Designing a minibinder against a haloacid dehalogenase

How can a small helical protein cover exposed nonpolar side chains while also satisfying the amides, charges and backbone groups among them? That is the problem at this site on a haloacid dehalogenase from Candidatus Paceibacterota. All structures here are modeled, so every effect on binding is a prediction rather than a measurement.

Target sequence: MQKLLISDFSQVLLFPKTISYSGSLNKLYNQVVAEKQNFEDFYILNEPLLTELQKLEVEKVIFTTGTVQNAPEIRSKVQAVFKKIFTVPMIGIQKTNSEAYTRICEELNTDPANALFIDDTQANVSAAQQAGLQAVVYENNAQILSAIESWIRNDT

Starting binder, 66 residues: SWMLDSLGDYFSPYKEKKDLIEAIKKHIEKVKSQLKELREQNDELADDWENYLKFAEEFLKIKESE

A model of the two together, with the target as the first chain:
């Protein structure tokens, strides 16, 4: 029985360095590139979480709206852990629509009951739950790793 | 790039070049239509669609040249 982890990117795996920044990380990236600024001055990659996720023997994919995970400064570190990117424009279905999650599971030949979705936004988590996935709101690394480990063990 | 690899996987069911090119062109037309609606609504996600569209158009160019 194949398990699938689907993770959001923004505010789970990549954070703005300025904590009060609440805008799109993709829009911020366009500014960073246009003004020839250093990526590391604006972002913090969640390397501790990536390191722990890499140890897990489950298929892992990203589902996000933007494309900043493709940035050369971080791409190799993220790609070491996650196999594929799905984006909202690619599949044409919003993250608040439960059909997005069934579509990703279909593309990966995975039963929704064997998938876990993590995202910092409750509305997206609720949509995944409506599709039959397990889903958890990301709050911090310790909390999310505990939830993922319970899911792997099938501790319901 | 990783985004181009993911597009390759997504379009992998199309085995013949002519069918693949047609599918990518139809997809790009749909993305352009959605981007137009987002801009008309002043939706902040328009930048995300615009950046994706650049990858989709690059993907088309690559497949047309093969």
């Amino acid at each position: 029985m194949q398990k699938l982890l689907i993770s959001d990117f923004s505010q789970v795996l990549l954070f703005p360095k300025t904590i009060s920044y609440s805008g799109s990380l993709n829009k911020l990236y366009n500014q960073v590139v246009a003004e020839k600024q250093n990526f590391e001055d604006f972002y913090i990659l969640n390397e501790p979480l990536l390191t722990e996720l890499q140890k897990l023997e489950v298929e892992k994919v990203i589902f996000t709206t933007g494309t900043v995970q493709n940035a050369p400064e971080i791409r190799s570190k993220v790609q070491a852990v996650f196999k594929k990117i799905f984006t909202v424009p690619m599949i044409g279905i919003q993250k608040t629509n439960s059909e997005a999650y069934t579509r990703i599971c279909e593309e990966l030949n995975t039963d929704p009951a064997n998938a876990l979705f993590i995202d910092d936004t409750q509305a997206n988590v609720s949509a995944a739950q409506q599709a039959g996935l397990q889903a958890v709101v990301y709050e911090n690394n310790a909390q999310i790793l505990s939830a993922i480990e319970s899911w792997i063990r099938n501790d319901t | 790039s990783w985004m181009l690899d993911s597009l390759g996987d997504y379009f992998s069911p199309y085995k013949e070049k002519k069918d693949l090119i047609e599918a990518i062109k139809k997809h790009i037309e749909k993305v352009k239509s959605q981007l137009k609606e987002l801009r008309e609504q002043n939706d902040e996600l328009a930048d995300d669609w615009e950046n994706y569209l650049k990858f989709a158009e690059e993907f088309l160019k690559i497949k047309e040249s093969e």

Each design is made from the parent sequence, the best so far, and compared with it. Edits always refer to the binder.

In helix 3, Asn51 hydrogen-bonds to target Asn30, and Tyr52 rests against target Pro89 and Met90. What does N51I+Y52G do?

Result: It is strongly disfavored by the calculation, which finds no reliable binding mode. Losing a hydrogen bond, losing a ring or putting flexible glycine in a helix could each be responsible.

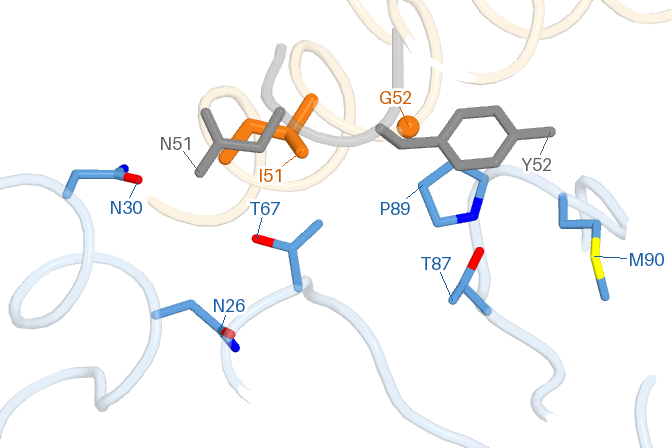
N51I+Y52G near Asn30, Pro89 and Met90, with old side chains gray, new ones orange and target residues blue. In every panel, a dashed line is a polar contact in that particular model; the text counts only contacts that most of the models share.

Ser6 in helix 1 contacts target Ile85 and hydrogen-bonds to its backbone. How does S6A fare?

Result: Predicted affinity is higher, and S6A is carried forward. Ala6 only grazes target Ile85 and Met90, while binder Tyr10 gains a hydrogen bond to the Met90 backbone. Several other contacts disappear, so alanine's preference for helices may be part of the benefit.

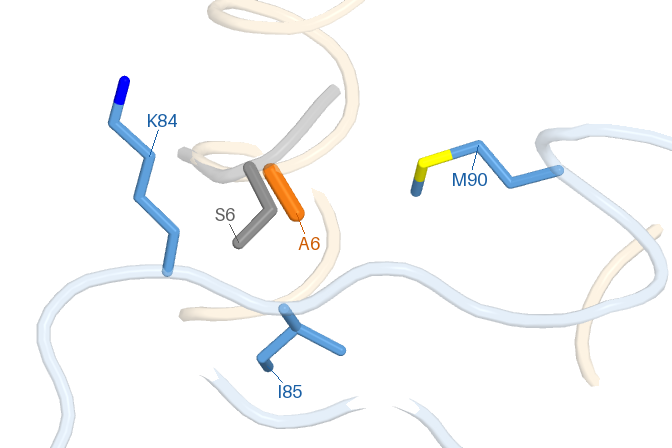
S6A beside target Lys84, Ile85 and Met90.

Gln34 in helix 2 brushes target Gly92, Glu44 in helix 3 meets target Lys27 and hydrogen-bonds to the Ser24 backbone, and binder Tyr52 covers target Pro89 and Met90. What follows from Q34R+E44Q+Y52M?

Result: The design underperforms badly in silico. Arg34 skims target Gln94, Gln44 has no lasting contact, and Met52 trades target Met90 for Thr87. The lost ring or acid may matter, but their effects cannot be separated.

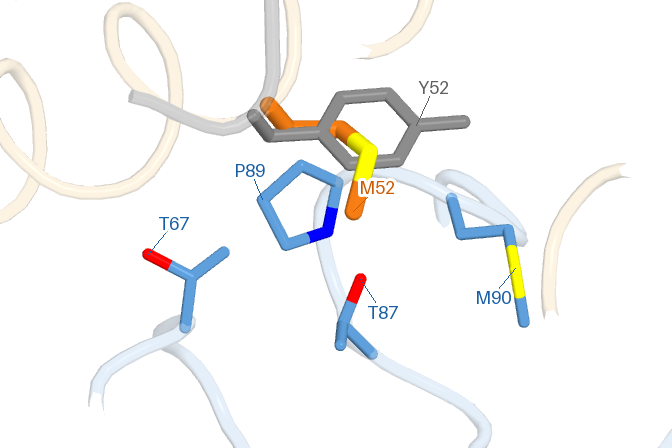
Y52M among target Thr87, Pro89 and Met90.

Asp9 in helix 1 lightly touches target Lys84. What is the effect of D9S?

Result: Predicted binding is essentially unchanged, and the parent sequence stays. Ser9 makes the same faint contact, suggesting that the charge contributes little.

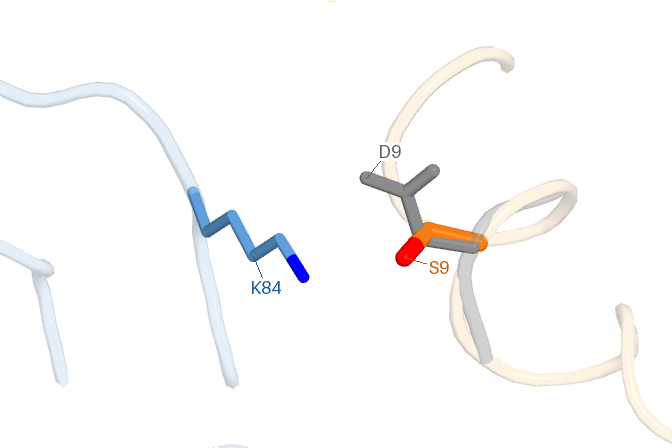
D9S next to target Lys84.

Phe55 in helix 3 lies against target Thr67 and Asn70. What happens with F55K?

Result: The predicted effect is strongly negative, and the binder cannot be placed with confidence. A flexible, charged chain is probably a poor substitute for a flat ring over these uncharged residues.

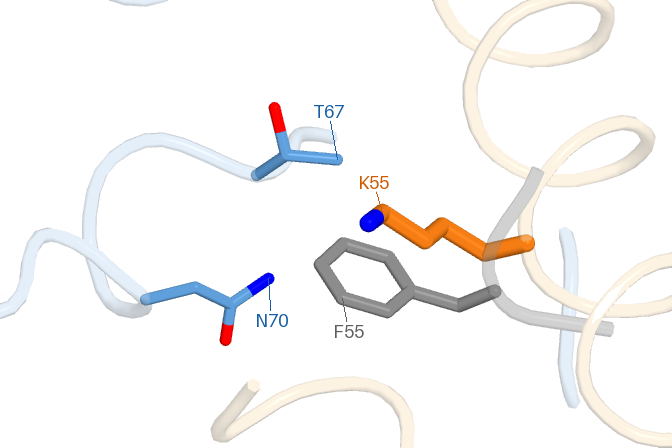
F55K with target Thr67 and Asn70.

Asp47 in helix 3 contacts target Lys27, and binder Phe55 covers target Thr67 and Asn70. How does D47H+F55L compare?

Result: Predicted affinity is much lower. His47 hydrogen-bonds to target Ser24 and the Lys27 backbone, but Leu55 reaches only target Thr67, and binder Asp48 loses its bond to Ser24. The new bonds apparently cannot offset the loss of the ring, the acid or both.

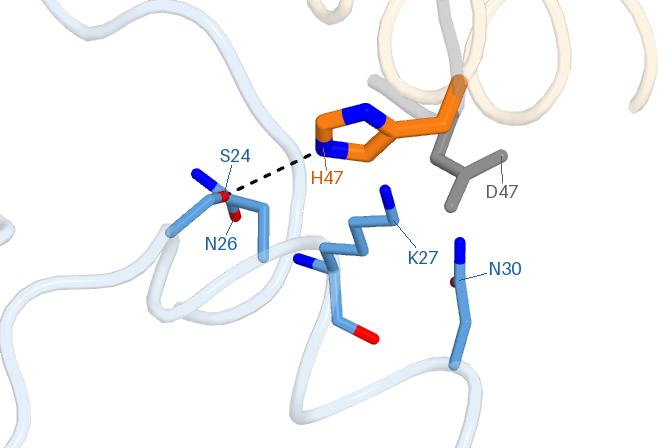
D47H near target Ser24, Asn26 and Lys27.

Binder Tyr52 and Phe55 cover the target's Pro89/Met90 and Thr67/Asn70 patches, respectively. What does Y52A+F55L do?

Result: It is predicted to diminish binding sharply, and no trustworthy complex emerges. The smaller side chains plausibly leave these patches poorly covered.

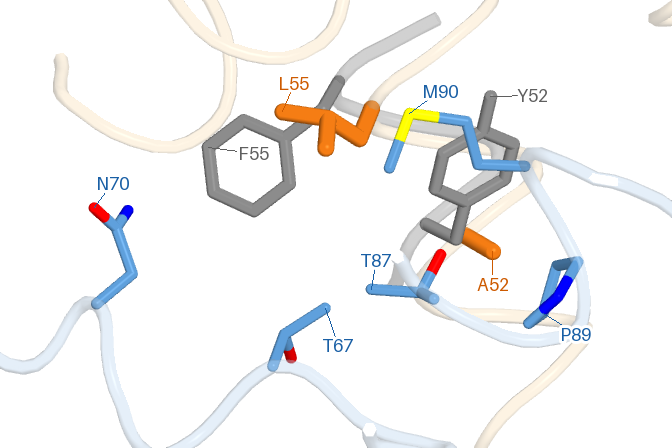
Y52A+F55L facing target Thr67, Asn70, Pro89 and Met90.

Val31 in helix 2 just reaches target Pro89. What comes of V31M?

Result: The calculation strongly disfavors it. Met31 still only grazes Pro89, while contacts shift elsewhere, with binder Trp2 leaving target Phe82 and binder Met3 leaving target Ile85. The longer chain may disturb the packing of the binder's helices.

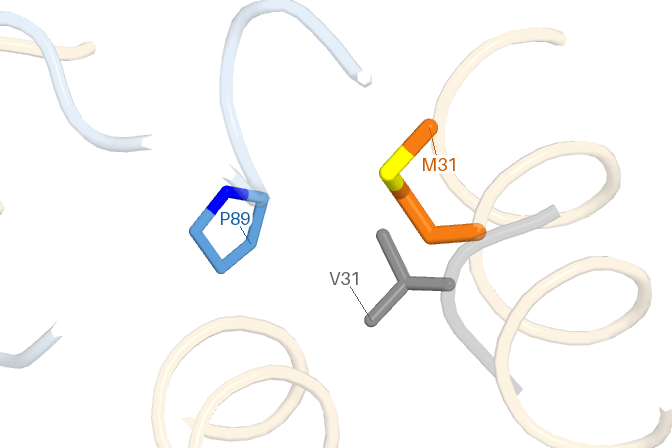
V31M beside target Pro89.

Tyr10 in helix 1 contacts target Met90 and Ile91 and hydrogen-bonds to the Met90 backbone, while binder Phe55 meets target Thr67 and Asn70. How does Y10K+F55L perform?

Result: It greatly underperforms in silico. Lys10 keeps the hydrogen bond but loses Ile91, and Leu55 scarcely reaches Thr67. Reduced nonpolar coverage at either position is a likely cause.

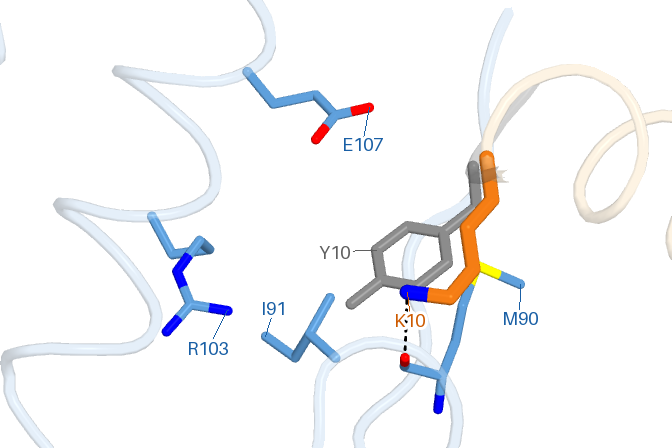
Y10K with target Met90, Ile91, Arg103 and Glu107.

Binder Tyr10, Glu44 and Phe55 engage target Met90/Ile91, Ser24/Lys27 and Thr67/Asn70, respectively. What about Y10M+E44L+F55K?

Result: Predicted affinity is far lower, with no dependable bound arrangement. F55K did similar damage alone, so little can be learned about the other edits.

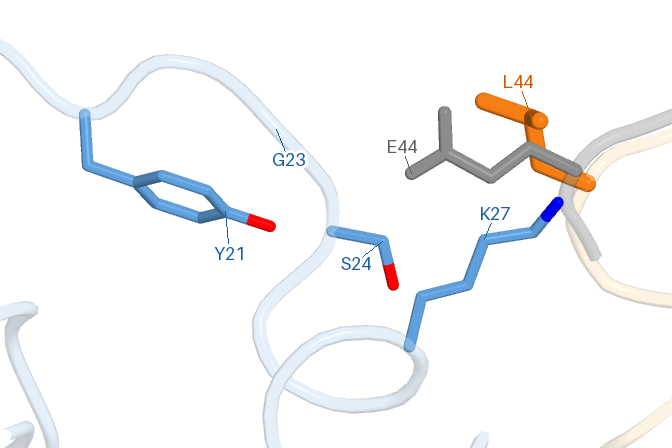
E44L near target Tyr21, Ser24 and Lys27.

Leu7 in helix 1 brushes target Met90, which binder Tyr10 and Tyr52 also contact. What does L7Y+Y10I+Y52F do?

Result: The predicted effect is large and negative. All the new side chains meet Met90, but Ile10 lacks tyrosine's hydrogen bond and its contact with target Ile91. Binder Trp2 and Met3 lose their backbone hydrogen bonds to target Asn70, suggesting that helix 1 shifts.

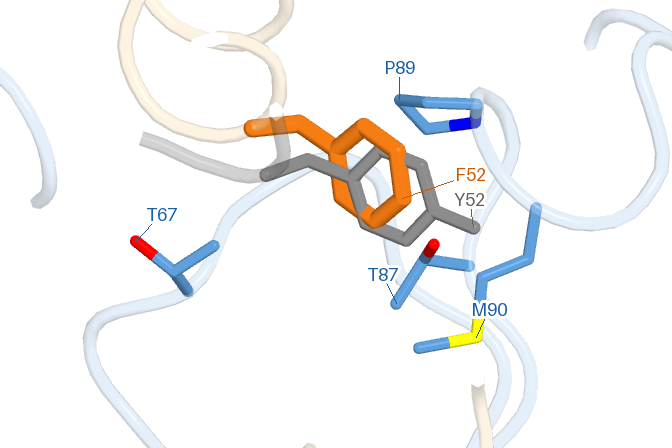
Y52F beside target Thr87, Pro89 and Met90.

Ser1, at the binder's N terminus, makes glancing contact with target Asn70 and Arg75. How does S1Y fare?

Result: It is heavily disfavored by the calculation. Tyr1 touches the same residues just as lightly, while binder Tyr10 and Asp48 lose hydrogen bonds. The local contacts do not explain so large an effect.

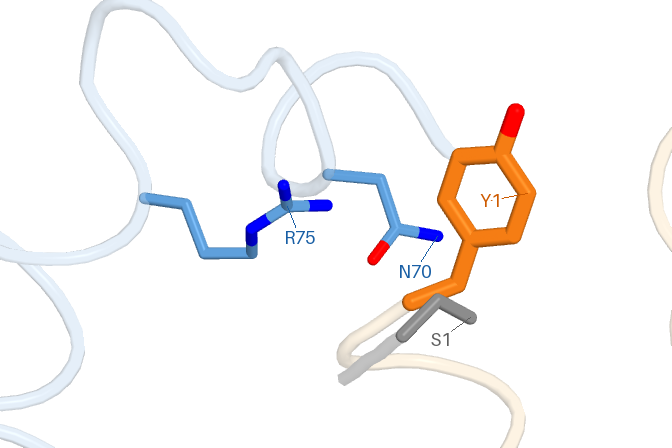
S1Y with target Asn70 and Arg75.

Binder Gln34 sits at the interface's edge, grazing target Gly92. What is expected of Q34L?

Result: Predicted affinity is much lower, and the binder's placement becomes uncertain. This position may prefer a polar side chain, though its slight contact offers little explanation.

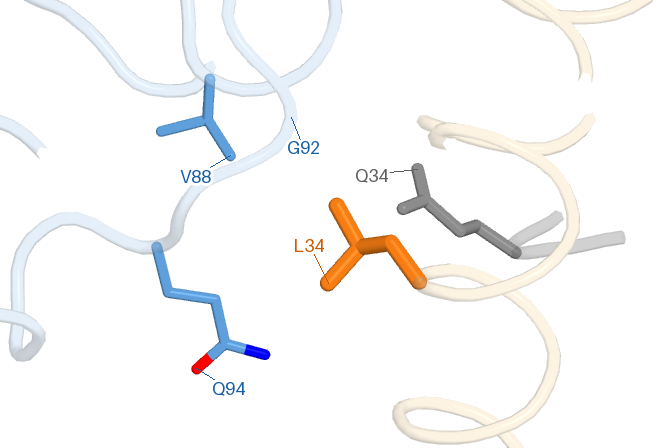
Q34L near target Val88, Gly92 and Gln94.

Trp2 in helix 1 nestles among target Ile62, Gln69, Arg75, Val78, Gln79, Phe82 and Ile85, and Trp49 in helix 3 lies on target Val88 and Pro89. What does W2L+W49Y do?

Result: It is predicted to boost binding, and both edits join the parent sequence. Leu2 gives up Ile62, Gln79 and Phe82 but keeps its backbone hydrogen bond to target Asn70, and Tyr49 retains Val88 and Pro89. Binder Asp5 now hydrogen-bonds to target Gln79, and binder Leu7 settles on target Met90. Smaller side chains may let the helices seat better, although neither edit can be credited alone.

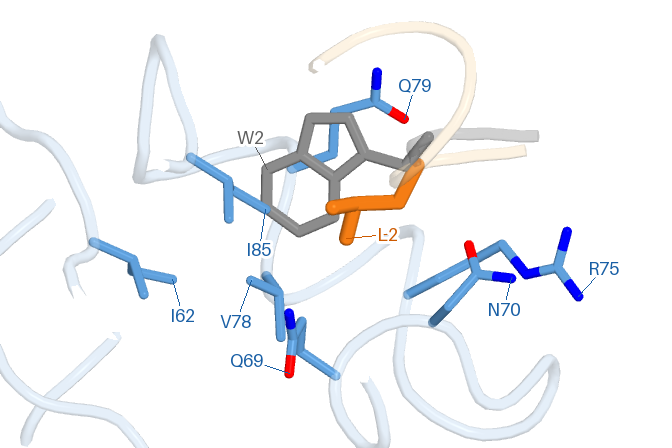
W2L among target Gln69, Asn70, Arg75, Val78 and Ile85.

Binder Gln34 now hydrogen-bonds to the backbone of target Gly92, while the binder's loop residues Pro13 and Glu66 make no persistent contact. How does P13K+Q34R+E66Q compare?

Result: It outperforms the parent sequence in silico and replaces it. Arg34 only skims target Gln94, and Lys13 and Gln66 remain unengaged. Binder Leu2 gains target Gln79 and binder Tyr10 gains target Ile91, while binder Tyr49 leaves target Val88. The benefit may be indirect, through added positive charge or a changed loop.

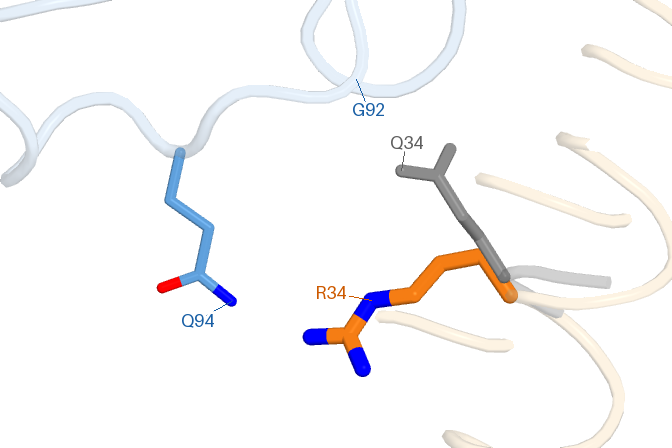
Q34R beside target Gly92 and Gln94.

Binder Tyr10 now spans target Phe86, Met90 and Ile91, and Asp48 in helix 3 touches target Thr65. What follows from Y10T+D48Q?

Result: The calculation strongly disfavors the pair. Thr10 reaches only Met90, Gln48 moves to target Asn26 and Gly66, and binder Leu2 loses its backbone bond to target Asn70. Threonine is probably too short to replace the ring, though D48Q may contribute.

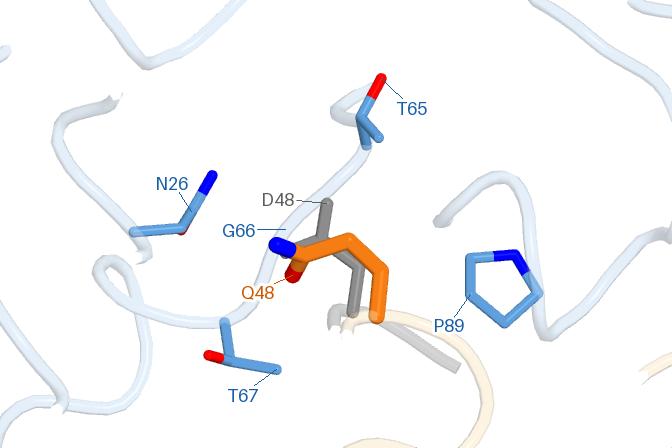
D48Q with target Asn26, Thr65 and Gly66.

His27 in helix 2 leans on target Met90, and binder Glu44 now only brushes target Lys27. What does H27Y+E44V do?

Result: It is predicted to diminish binding greatly. Tyr27 adds target Pro89 and Val44 has no stable partner, while binder Leu2 and Met3 lose packing around target Thr67, Gln69 and Asn70. The larger ring may displace helix 1, or valine may weaken helix 3.

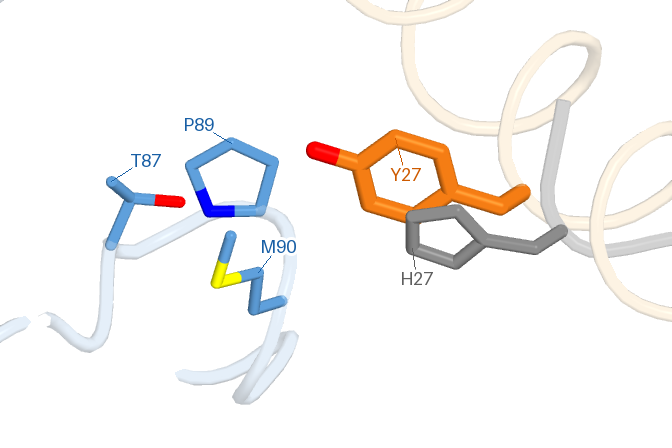
H27Y near target Thr87, Pro89 and Met90.

Binder Leu2 lies among target Gln69, Asn70, Arg75, Val78, Gln79 and Ile85. How does L2N fare?

Result: Predicted affinity is about level, so leucine stays. Asn2 loses Arg75 and Val78 but keeps the backbone bond to Asn70 and adds a hydrogen bond to the Gln69 backbone. Polar bonding seems to compensate for lost packing.

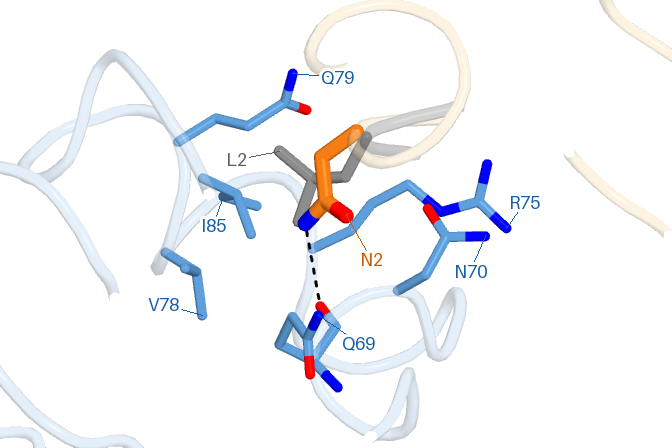
L2N among target Gln69, Asn70, Gln79 and Ile85.

With binder Leu2 in that same pocket, its backbone bonded to target Asn70, what does L2K do?

Result: The predicted effect is strongly negative. Lys2 keeps that bond and adds one to the backbone of target Phe82, but packs against only target Gln79 and Ile85, and binder Asp5 loses its bond to Gln79. A positive charge may be unwelcome in a partly nonpolar pocket bordered by target Arg75.

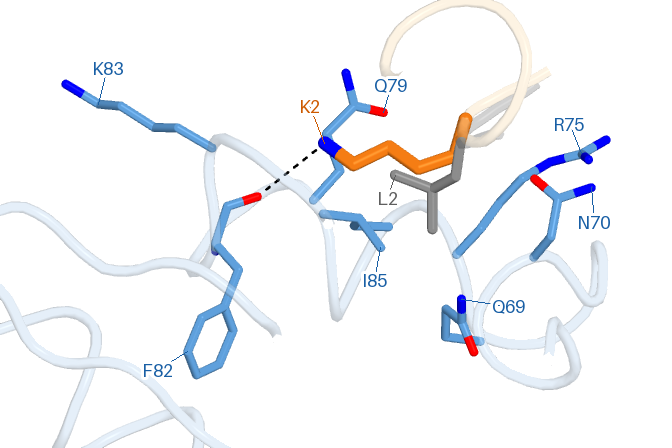
L2K with target Arg75, Gln79, Phe82 and Ile85.

The best design overall carries W2L+S6A+P13K+Q34R+W49Y+E66Q. Its predicted binding is far better than that of the starting binder, and its interface is modeled with confidence.

Final sequence: SLMLDALGDYFSKYKEKKDLIEAIKKHIEKVKSRLKELREQNDELADDYENYLKFAEEFLKIKESQ

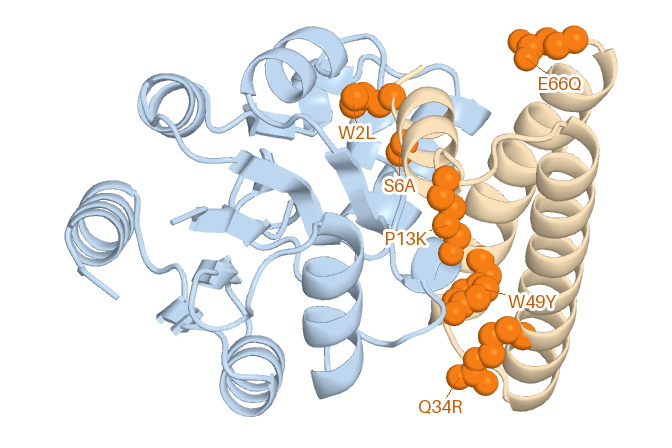
The final complex, with the target pale blue, the binder pale orange and side chains that differ from the start as orange spheres.

The predictions favor a binder whose first helix begins against target Asn70, held by backbone hydrogen bonds from binder positions 2 and 3. Position 2 accepts a medium-sized, uncharged side chain, leucine or asparagine, and position 6 prefers alanine to serine. Binder Leu7, Tyr10, His27 and Tyr52 surround target Met90, binder Tyr49 and Tyr52 cover target Pro89, and binder Met3 and Phe55 cover target Thr67 and Asn70. Binder Asp5 and Asn51 add hydrogen bonds to target Gln79 and Asn30.

The calculations also favor keeping aromatic rings at binder positions 10, 52 and 55, although only position 55 is tested alone, and a polar side chain at 34. They argue against lysine at 2 or 55, leucine at 34, and extra bulk at 1 or 31.